User: The target is a serine hydrolase family protein: MKNRVFIIHGYGGHPSDNWFPWLKTELEKLGYEVYVPAMPNTDTPQLAEWLSSLKALISTPDGNTYFVGHSLGCITILRYLESLGENQKVGGAVLAAAFIDPIILKEVNHFVSEPLNAEKIKQSVVKGLVVVNSDNDPYMPFEQAEKLKLLLNSRLIKVHNGAHLSAEAGYTQLPVVLEELDKLINK

The starting design is a 64-residue minibinder: MSPEDEEIPREEARLNARFRELLAKAEIGTITPAEAAELKRVRARFYAKAFEFLRRNPNNVTDV

This is the structural model for those sequences.
């Protein structure tokens, strides 16, 4: 089975935003199958709808399934992993600009209102998790990425002065995510 | 000292802090019209500085 990657955008986002099209192109050059779904109602996001969309899109999650998230997409991936059946596993994920606790954007906070089932998430991945956060993100305190590292036993990559890792900060490419995902897949 | 002593430039730290402050005011509804106009300007300056930093420092990551 060919390795496949799902790239999940954030709040108010779109599949053509930021570095997602660049990442899709680069991953396809490496031989990966890549999907960048549009999440429903991006300006009034609902966890149940976003989770339902991922479950419908991914008919058979397996060890060849990988994720890349940005912002709200990160916690959406974690909730999806949390929801997997006892015998279902995925390869892993790279989570860019992640959060785990309430942030200044109240519209997204219901995605993190319940504690993560960290044990279930860790049991659901074969290769591991990587968190990539900027030290000056105006929405996500870096401490939340540190908390994710501890809870999920993930790697954590700090991006110096990366802001929200978005096109507004000049990120139409994000090489560290490509590199970390490729390393994770070939681990 | 630690590798984290490669600090965010002082100008960008100030812009980030002011940006966060104005965002907090907007979120709880205490932002004045003057502060809302300031938020637009501070946001633009913050991202322009972050973009310029990236252009000059393309390998700007640390494994924690």
């Amino acid at each position: 089975m060919k390795n496949r990657v799902f790239i999940i955008h954030g709040y108010g986002g779109h599949p053509s935003d930021n570095w997602f099209p660049w990442l899709k192109t680069e991953l396809e050059k490496l031989g990966y199958e890549v999907y960048v779904p549009a999440m429903p109602n991006t300006d009034t996001p609902q966890l149940a709808e976003w989770l339902s969309s991922l479950k419908a899109l991914i008919s058979t999650p397996d060890g060849n399934t990988y994720f890349v998230g940005h912002s709200l997409g990160c916690i959406t991936i974690l909730r999806y992993l949390e929801s997997l059946g006892e015998n279902q596993k995925v390869g892993g994920a790279v989570l860019a600009a992640a959060f785990i606790d309430p942030i200044i954007l109240k519209e997204v906070n219901h995605f993190v209102s319940e504690p993560l089932n960290a044990e279930k998430i860790k049991q659901s991945v074969v290769k591991g998790l990587v968190v990539v956060n900027s030290d000056n993100d105006p929405y996500m305190p870096f401490e939340q990425a540190e908390k994710l590292k501890l809870l999920l036993n993930s790697r954590l990559i700090k991006v110096h002065n990366g802001a929200h890792l978005s096109a507004e900060a000049g990120y139409t490419q994000l090489p560290v995510v490509l590199e970390e995902l490729d390393k994770l897949i070939n681990k | 000292m630690s590798p984290e002593d490669e600090e965010i430039p002082r100008e960008e730290a100030r812009l980030n802090a002011r940006f966060r402050e104005l965002l907090a005011k907007a979120e709880i509804g205490t932002i004045t019209p003057a502060e809302a106009a300031e938020l637009k300007r501070v946001r633009a300056r913050f991202y322009a500085k972050a973009f310029e930093f990236l252009r000059r420092n393309p390998n700007n990551v640390t494994d924690v």

Where do they meet?

Reply: The binder's two helices lie against target residues around Ile104, Asn136 to Tyr139, and Asn161 to Tyr171. Its tail pairs with the target strand containing Lys158. All structures and binding effects here are computed predictions, not experimental observations.

User: What does p.Arg20Glu do in the binder's first helix?

Reply: Predicted affinity is far lower. Arg20 hydrogen-bonds to the backbone of target Asp137 and rests against Pro138. A negative charge may be unwelcome near that aspartate, but the mutant cannot be placed reliably, so its contacts are unknown.

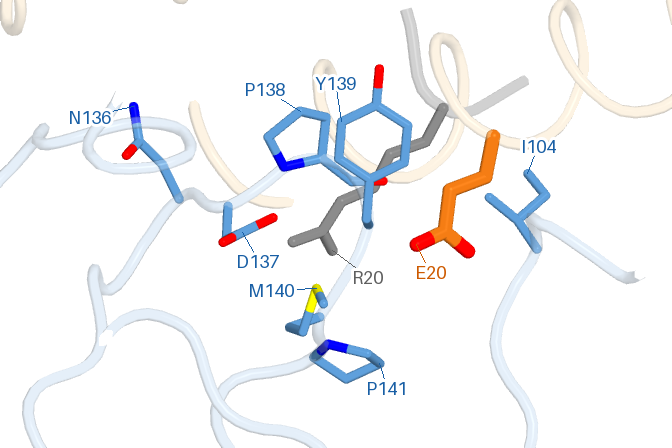
Substitution p.Arg20Glu is overlaid on the earlier pose near target Asp137 and Pro138, with the old side chain gray, the new one orange and target residues blue. In every panel, a dashed line is a polar contact in that particular model; the discussion ignores those that don't recur across predictions.

User: And p.Asn60Asp, in the loop before the binder's strand?

Reply: This mutant is predicted to bind much worse than the start. The backbone pairing with target His160 survives, but the side-chain hydrogen bonds to the His160 backbone and Tyr171 disappear. Aspartate lacks asparagine's amide donor, which probably explains the loss.

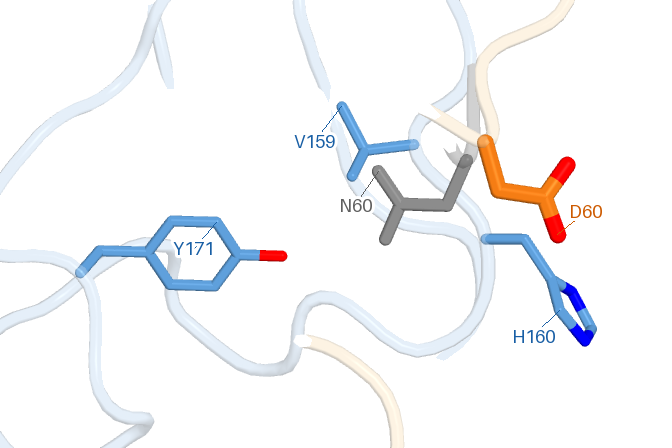
Substitution p.Asn60Asp is shown with target Val159, His160 and Tyr171.

User: What about p.Pro9Asp in the first helix?

Reply: Predicted affinity is higher, making this the best design so far. Pro9 has no lasting contact with the target, whereas Asp9 hydrogen-bonds to target His160 and Asn161. Binder Glu12 also gains a hydrogen bond to target Asn136. The new bonds may help, as may relieving a helix of proline.

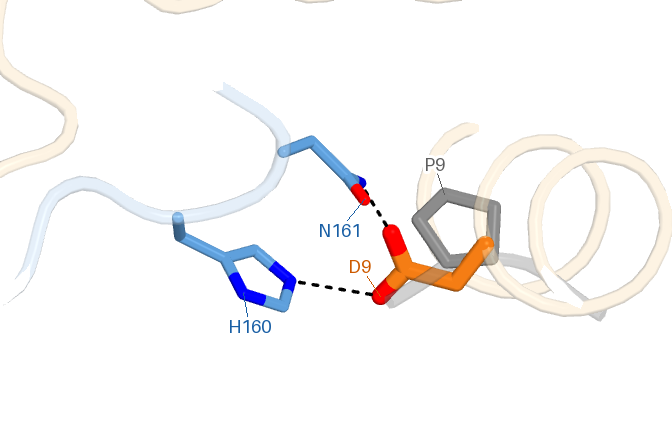
Substitution p.Pro9Asp appears beside target His160 and Asn161.

User: Keeping Asp9, how does p.Arg43Asn fare in the second helix?

Reply: It is predicted to bind far worse. Arg43 forms a salt bridge with target Glu168 and a hydrogen bond with Tyr139. Asparagine holds neither partner, probably because it is too short.

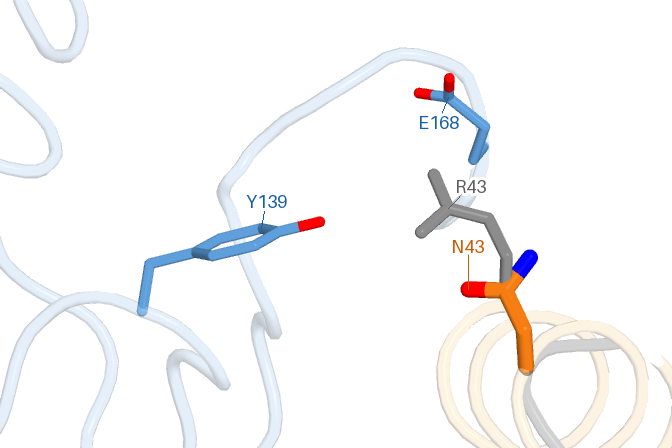
Target Tyr139 and Glu168 are drawn around p.Arg43Asn.

User: What happens with p.Val61Glu in the binder's strand?

Reply: Predicted affinity falls sharply. Val61 sits against target Ile157, Val159 and Val176, a hydrophobic patch where burying a carboxylate should be costly. That remains an inference, since the mutant's position on the target is uncertain.

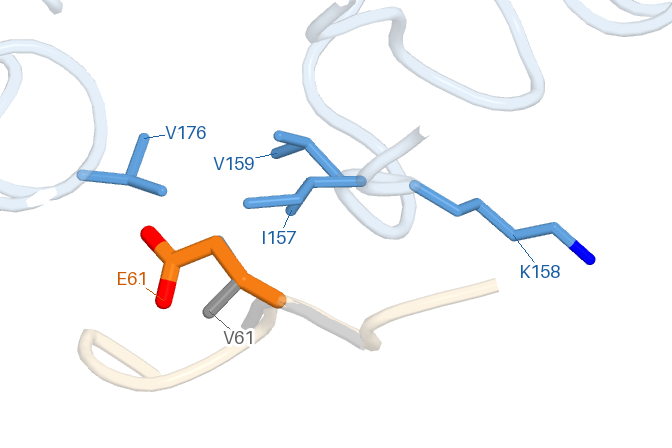
Substitution p.Val61Glu is shown with target Ile157, Val159 and Val176.

User: And p.Phe51Arg in the second helix?

Reply: The mutant is predicted to bind better and becomes the best design so far. Like phenylalanine, Arg51 lies against target Ala169 and Gly170, and it adds a hydrogen bond to the Glu168 backbone. A long side chain with a polar tip may suit this spot better than a wholly nonpolar ring.

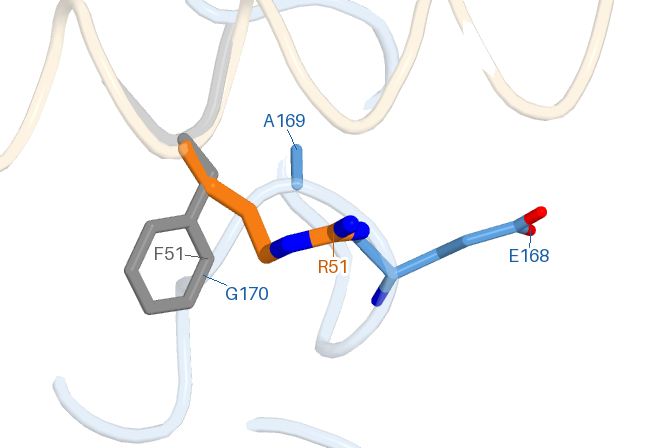
Substitution p.Phe51Arg appears with target Glu168, Ala169 and Gly170.

User: With Asp9 and Arg51 in place, what does p.Tyr47His do?

Reply: It lowers predicted affinity. From the second helix, Tyr47 covers target Ala163, Glu168 and Ala169. Histidine keeps the latter pair but loses Ala163, suggesting that its smaller ring fills the space less well.

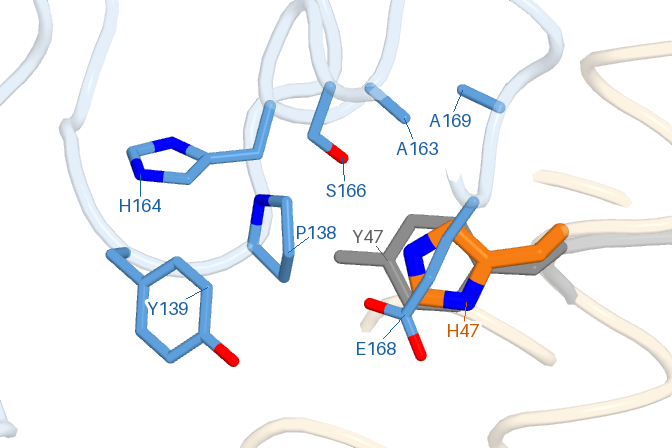
Target Ala163, Glu168 and Ala169 are drawn around p.Tyr47His.

User: How does p.Arg43Lys compare with the best design so far?

Reply: Predicted affinity is about the same, so Arg43 stays. Lysine preserves the salt bridge to target Glu168 without the hydrogen bond to Tyr139, which therefore seems dispensable.

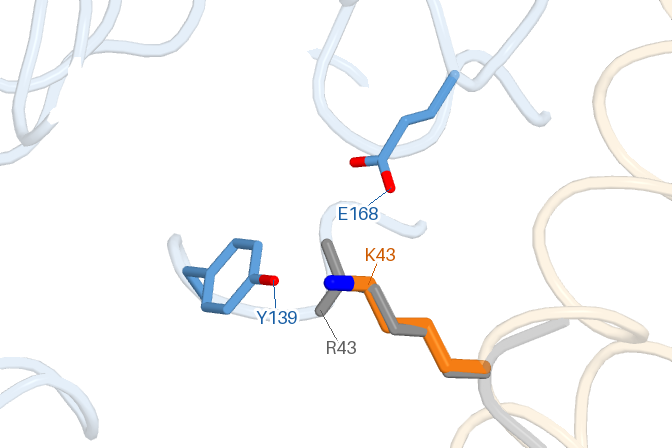
Substitution p.Arg43Lys is shown beside target Tyr139 and Glu168.

User: And p.Arg43His?

Reply: Again, predicted binding hardly changes, and arginine is retained. Histidine hydrogen-bonds to target Glu168 in place of the salt bridge and loses Tyr139. Taken with lysine and asparagine, this suggests that a polar link to Glu168 matters more than a full positive charge.

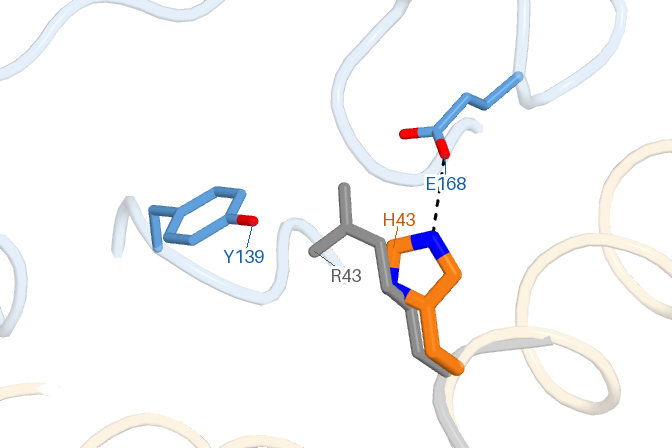
Substitution p.Arg43His appears with target Tyr139 and Glu168.

User: What is the effect of p.Tyr47Glu?

Reply: This mutant is predicted to bind worse. Glu47 gives up target Ala163 and Ala169 and brings a negative charge close to Glu168, whose salt bridge with binder Arg43 disappears. Lost packing and repulsion plausibly outweigh the packing gained along the first helix.

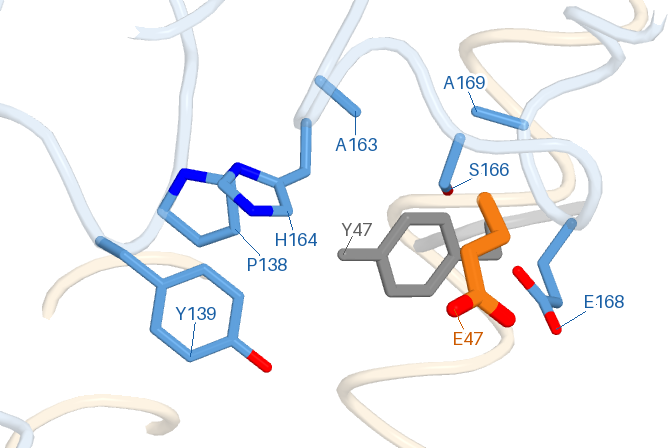
Substitution p.Tyr47Glu is shown near target Ala163, Glu168 and Ala169.

User: How about p.Arg43Phe?

Reply: Predicted affinity is lower. Phenylalanine only grazes target Glu168 and replaces neither the salt bridge nor the Tyr139 hydrogen bond, consistent with a need for a polar link. The contacts do not clearly explain why asparagine costs more.

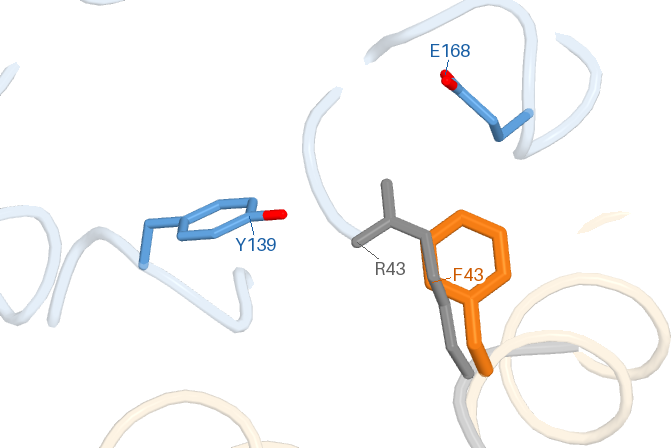
Target Tyr139 and Glu168 are drawn beside p.Arg43Phe.

User: What does p.Phe46Leu do in the second helix?

Reply: It is predicted to bind about equally well, so Phe46 stays. The ring touches target Pro138 and Ala163, while leucine merely brushes Ala163. Binder Asn16 and Phe19 pick up contacts with target Pro138 and Tyr139, respectively, which may compensate.

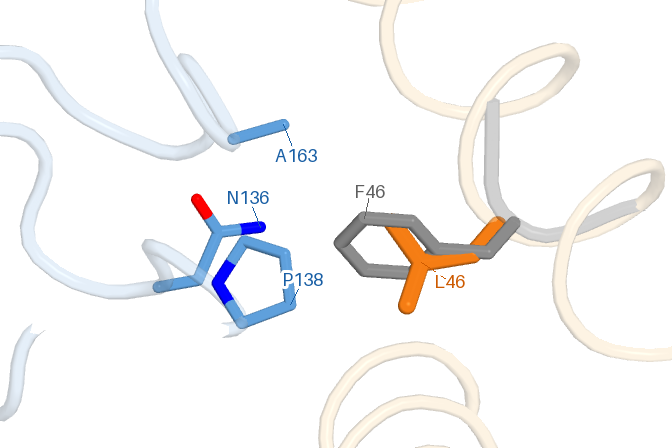
Substitution p.Phe46Leu appears with target Asn136, Pro138 and Ala163.

User: And p.Glu12Leu in the first helix?

Reply: Predicted affinity rises, and this becomes the best design so far. Glu12 hydrogen-bonds to target Asn136, whereas Leu12 leans against Asn161. Binder Asn16 also gains contact with target Pro138. Leucine may help by supplying nonpolar packing without a charge to strip of water, though the contacts alone do not settle this.

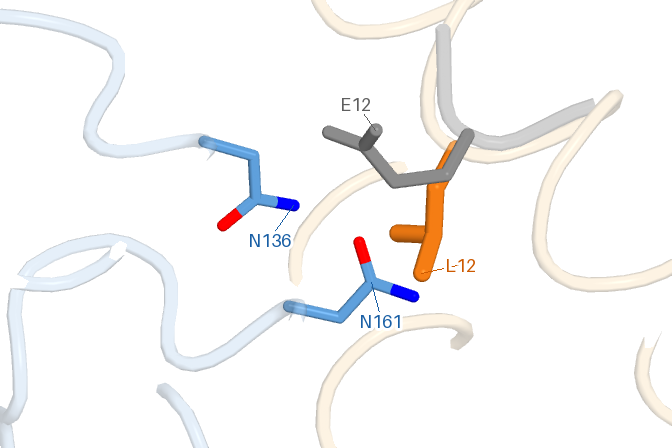
Substitution p.Glu12Leu is shown with target Asn136 and Asn161.

User: Carrying Leu12 forward too, what about p.Leu54Val in the second helix?

Reply: There is little change in predicted affinity, and Leu54 remains. Leucine touches target Gly170 and Tyr171. The shorter valine reaches only Tyr171, which appears sufficient.

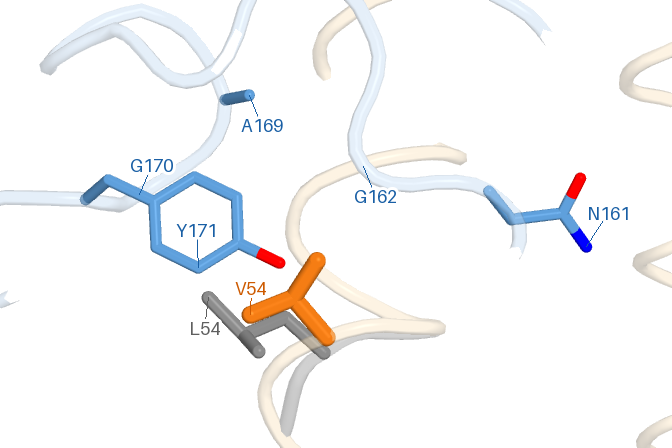
Target Gly170 and Tyr171 are drawn near p.Leu54Val.

User: How does p.Arg51Tyr fare?

Reply: Predicted binding is comparable, so Arg51 stays. Tyrosine keeps the packing against target Ala169 and Gly170 but lacks the hydrogen bond to the Glu168 backbone. That bond alone is thus unlikely to explain arginine's advantage over phenylalanine. Tyrosine and arginine both have polar tips, which may matter, but the contacts do not distinguish tyrosine from phenylalanine.

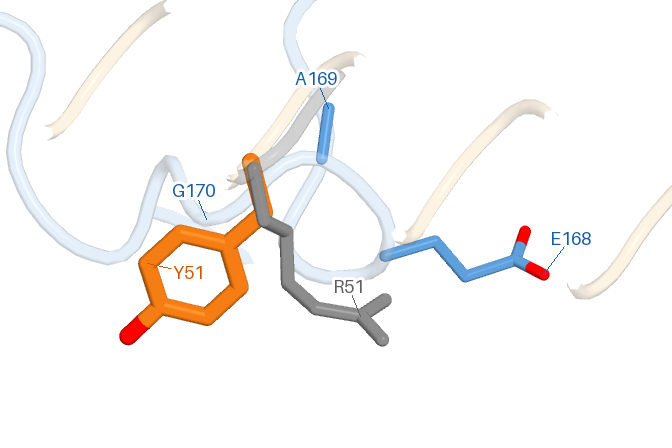
Substitution p.Arg51Tyr appears beside target Glu168, Ala169 and Gly170.

User: Which design comes out best overall?

Reply: The one carrying p.Pro9Asp/p.Glu12Leu/p.Phe51Arg. Its predicted affinity is far higher than the starting design's, and its interface is modelled with confidence.

Its sequence is: MSPEDEEIDRELARLNARFRELLAKAEIGTITPAEAAELKRVRARFYAKAREFLRRNPNNVTDV

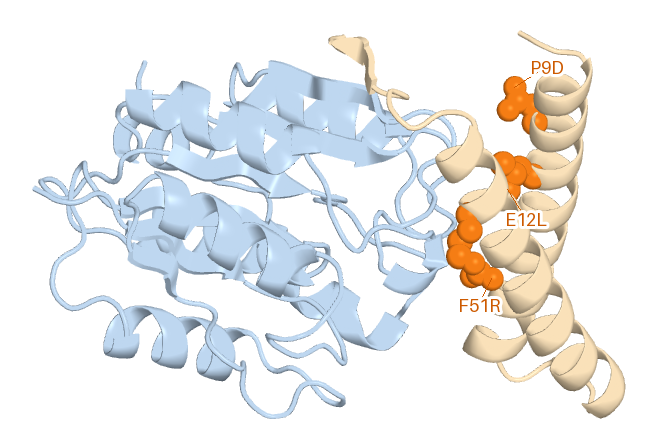
The whole final complex shows the target in pale blue, the binder in pale orange and the side chains that differ from the start as orange spheres.

User: What does this target want from a binder?

Reply: In the first helix, the predictions favor Asp9 hydrogen-bonding to target Asn161, nonpolar Leu12 against that same residue, and Arg20 beside target Pro138.

In the second helix, they favor a polar side chain at 43 that reaches target Glu168, whether arginine, lysine or histidine. Binder position 47 does best with tyrosine's large ring spanning target Ala163 and Ala169, and position 51 with polar-tipped arginine or tyrosine. Positions 46 and 54 each tolerate a smaller hydrophobic residue.

Along the tail, the favored designs keep backbone pairing with the target strand, the Asn60 amide bonded to target His160 and Tyr171, and hydrophobic Val61 against target Val159 and Val176.

The predictions disfavor acidic residues at binder positions 20, 47, 60 and 61, histidine at 47, and side chains at 43 that are too short or too nonpolar to bond with target Glu168.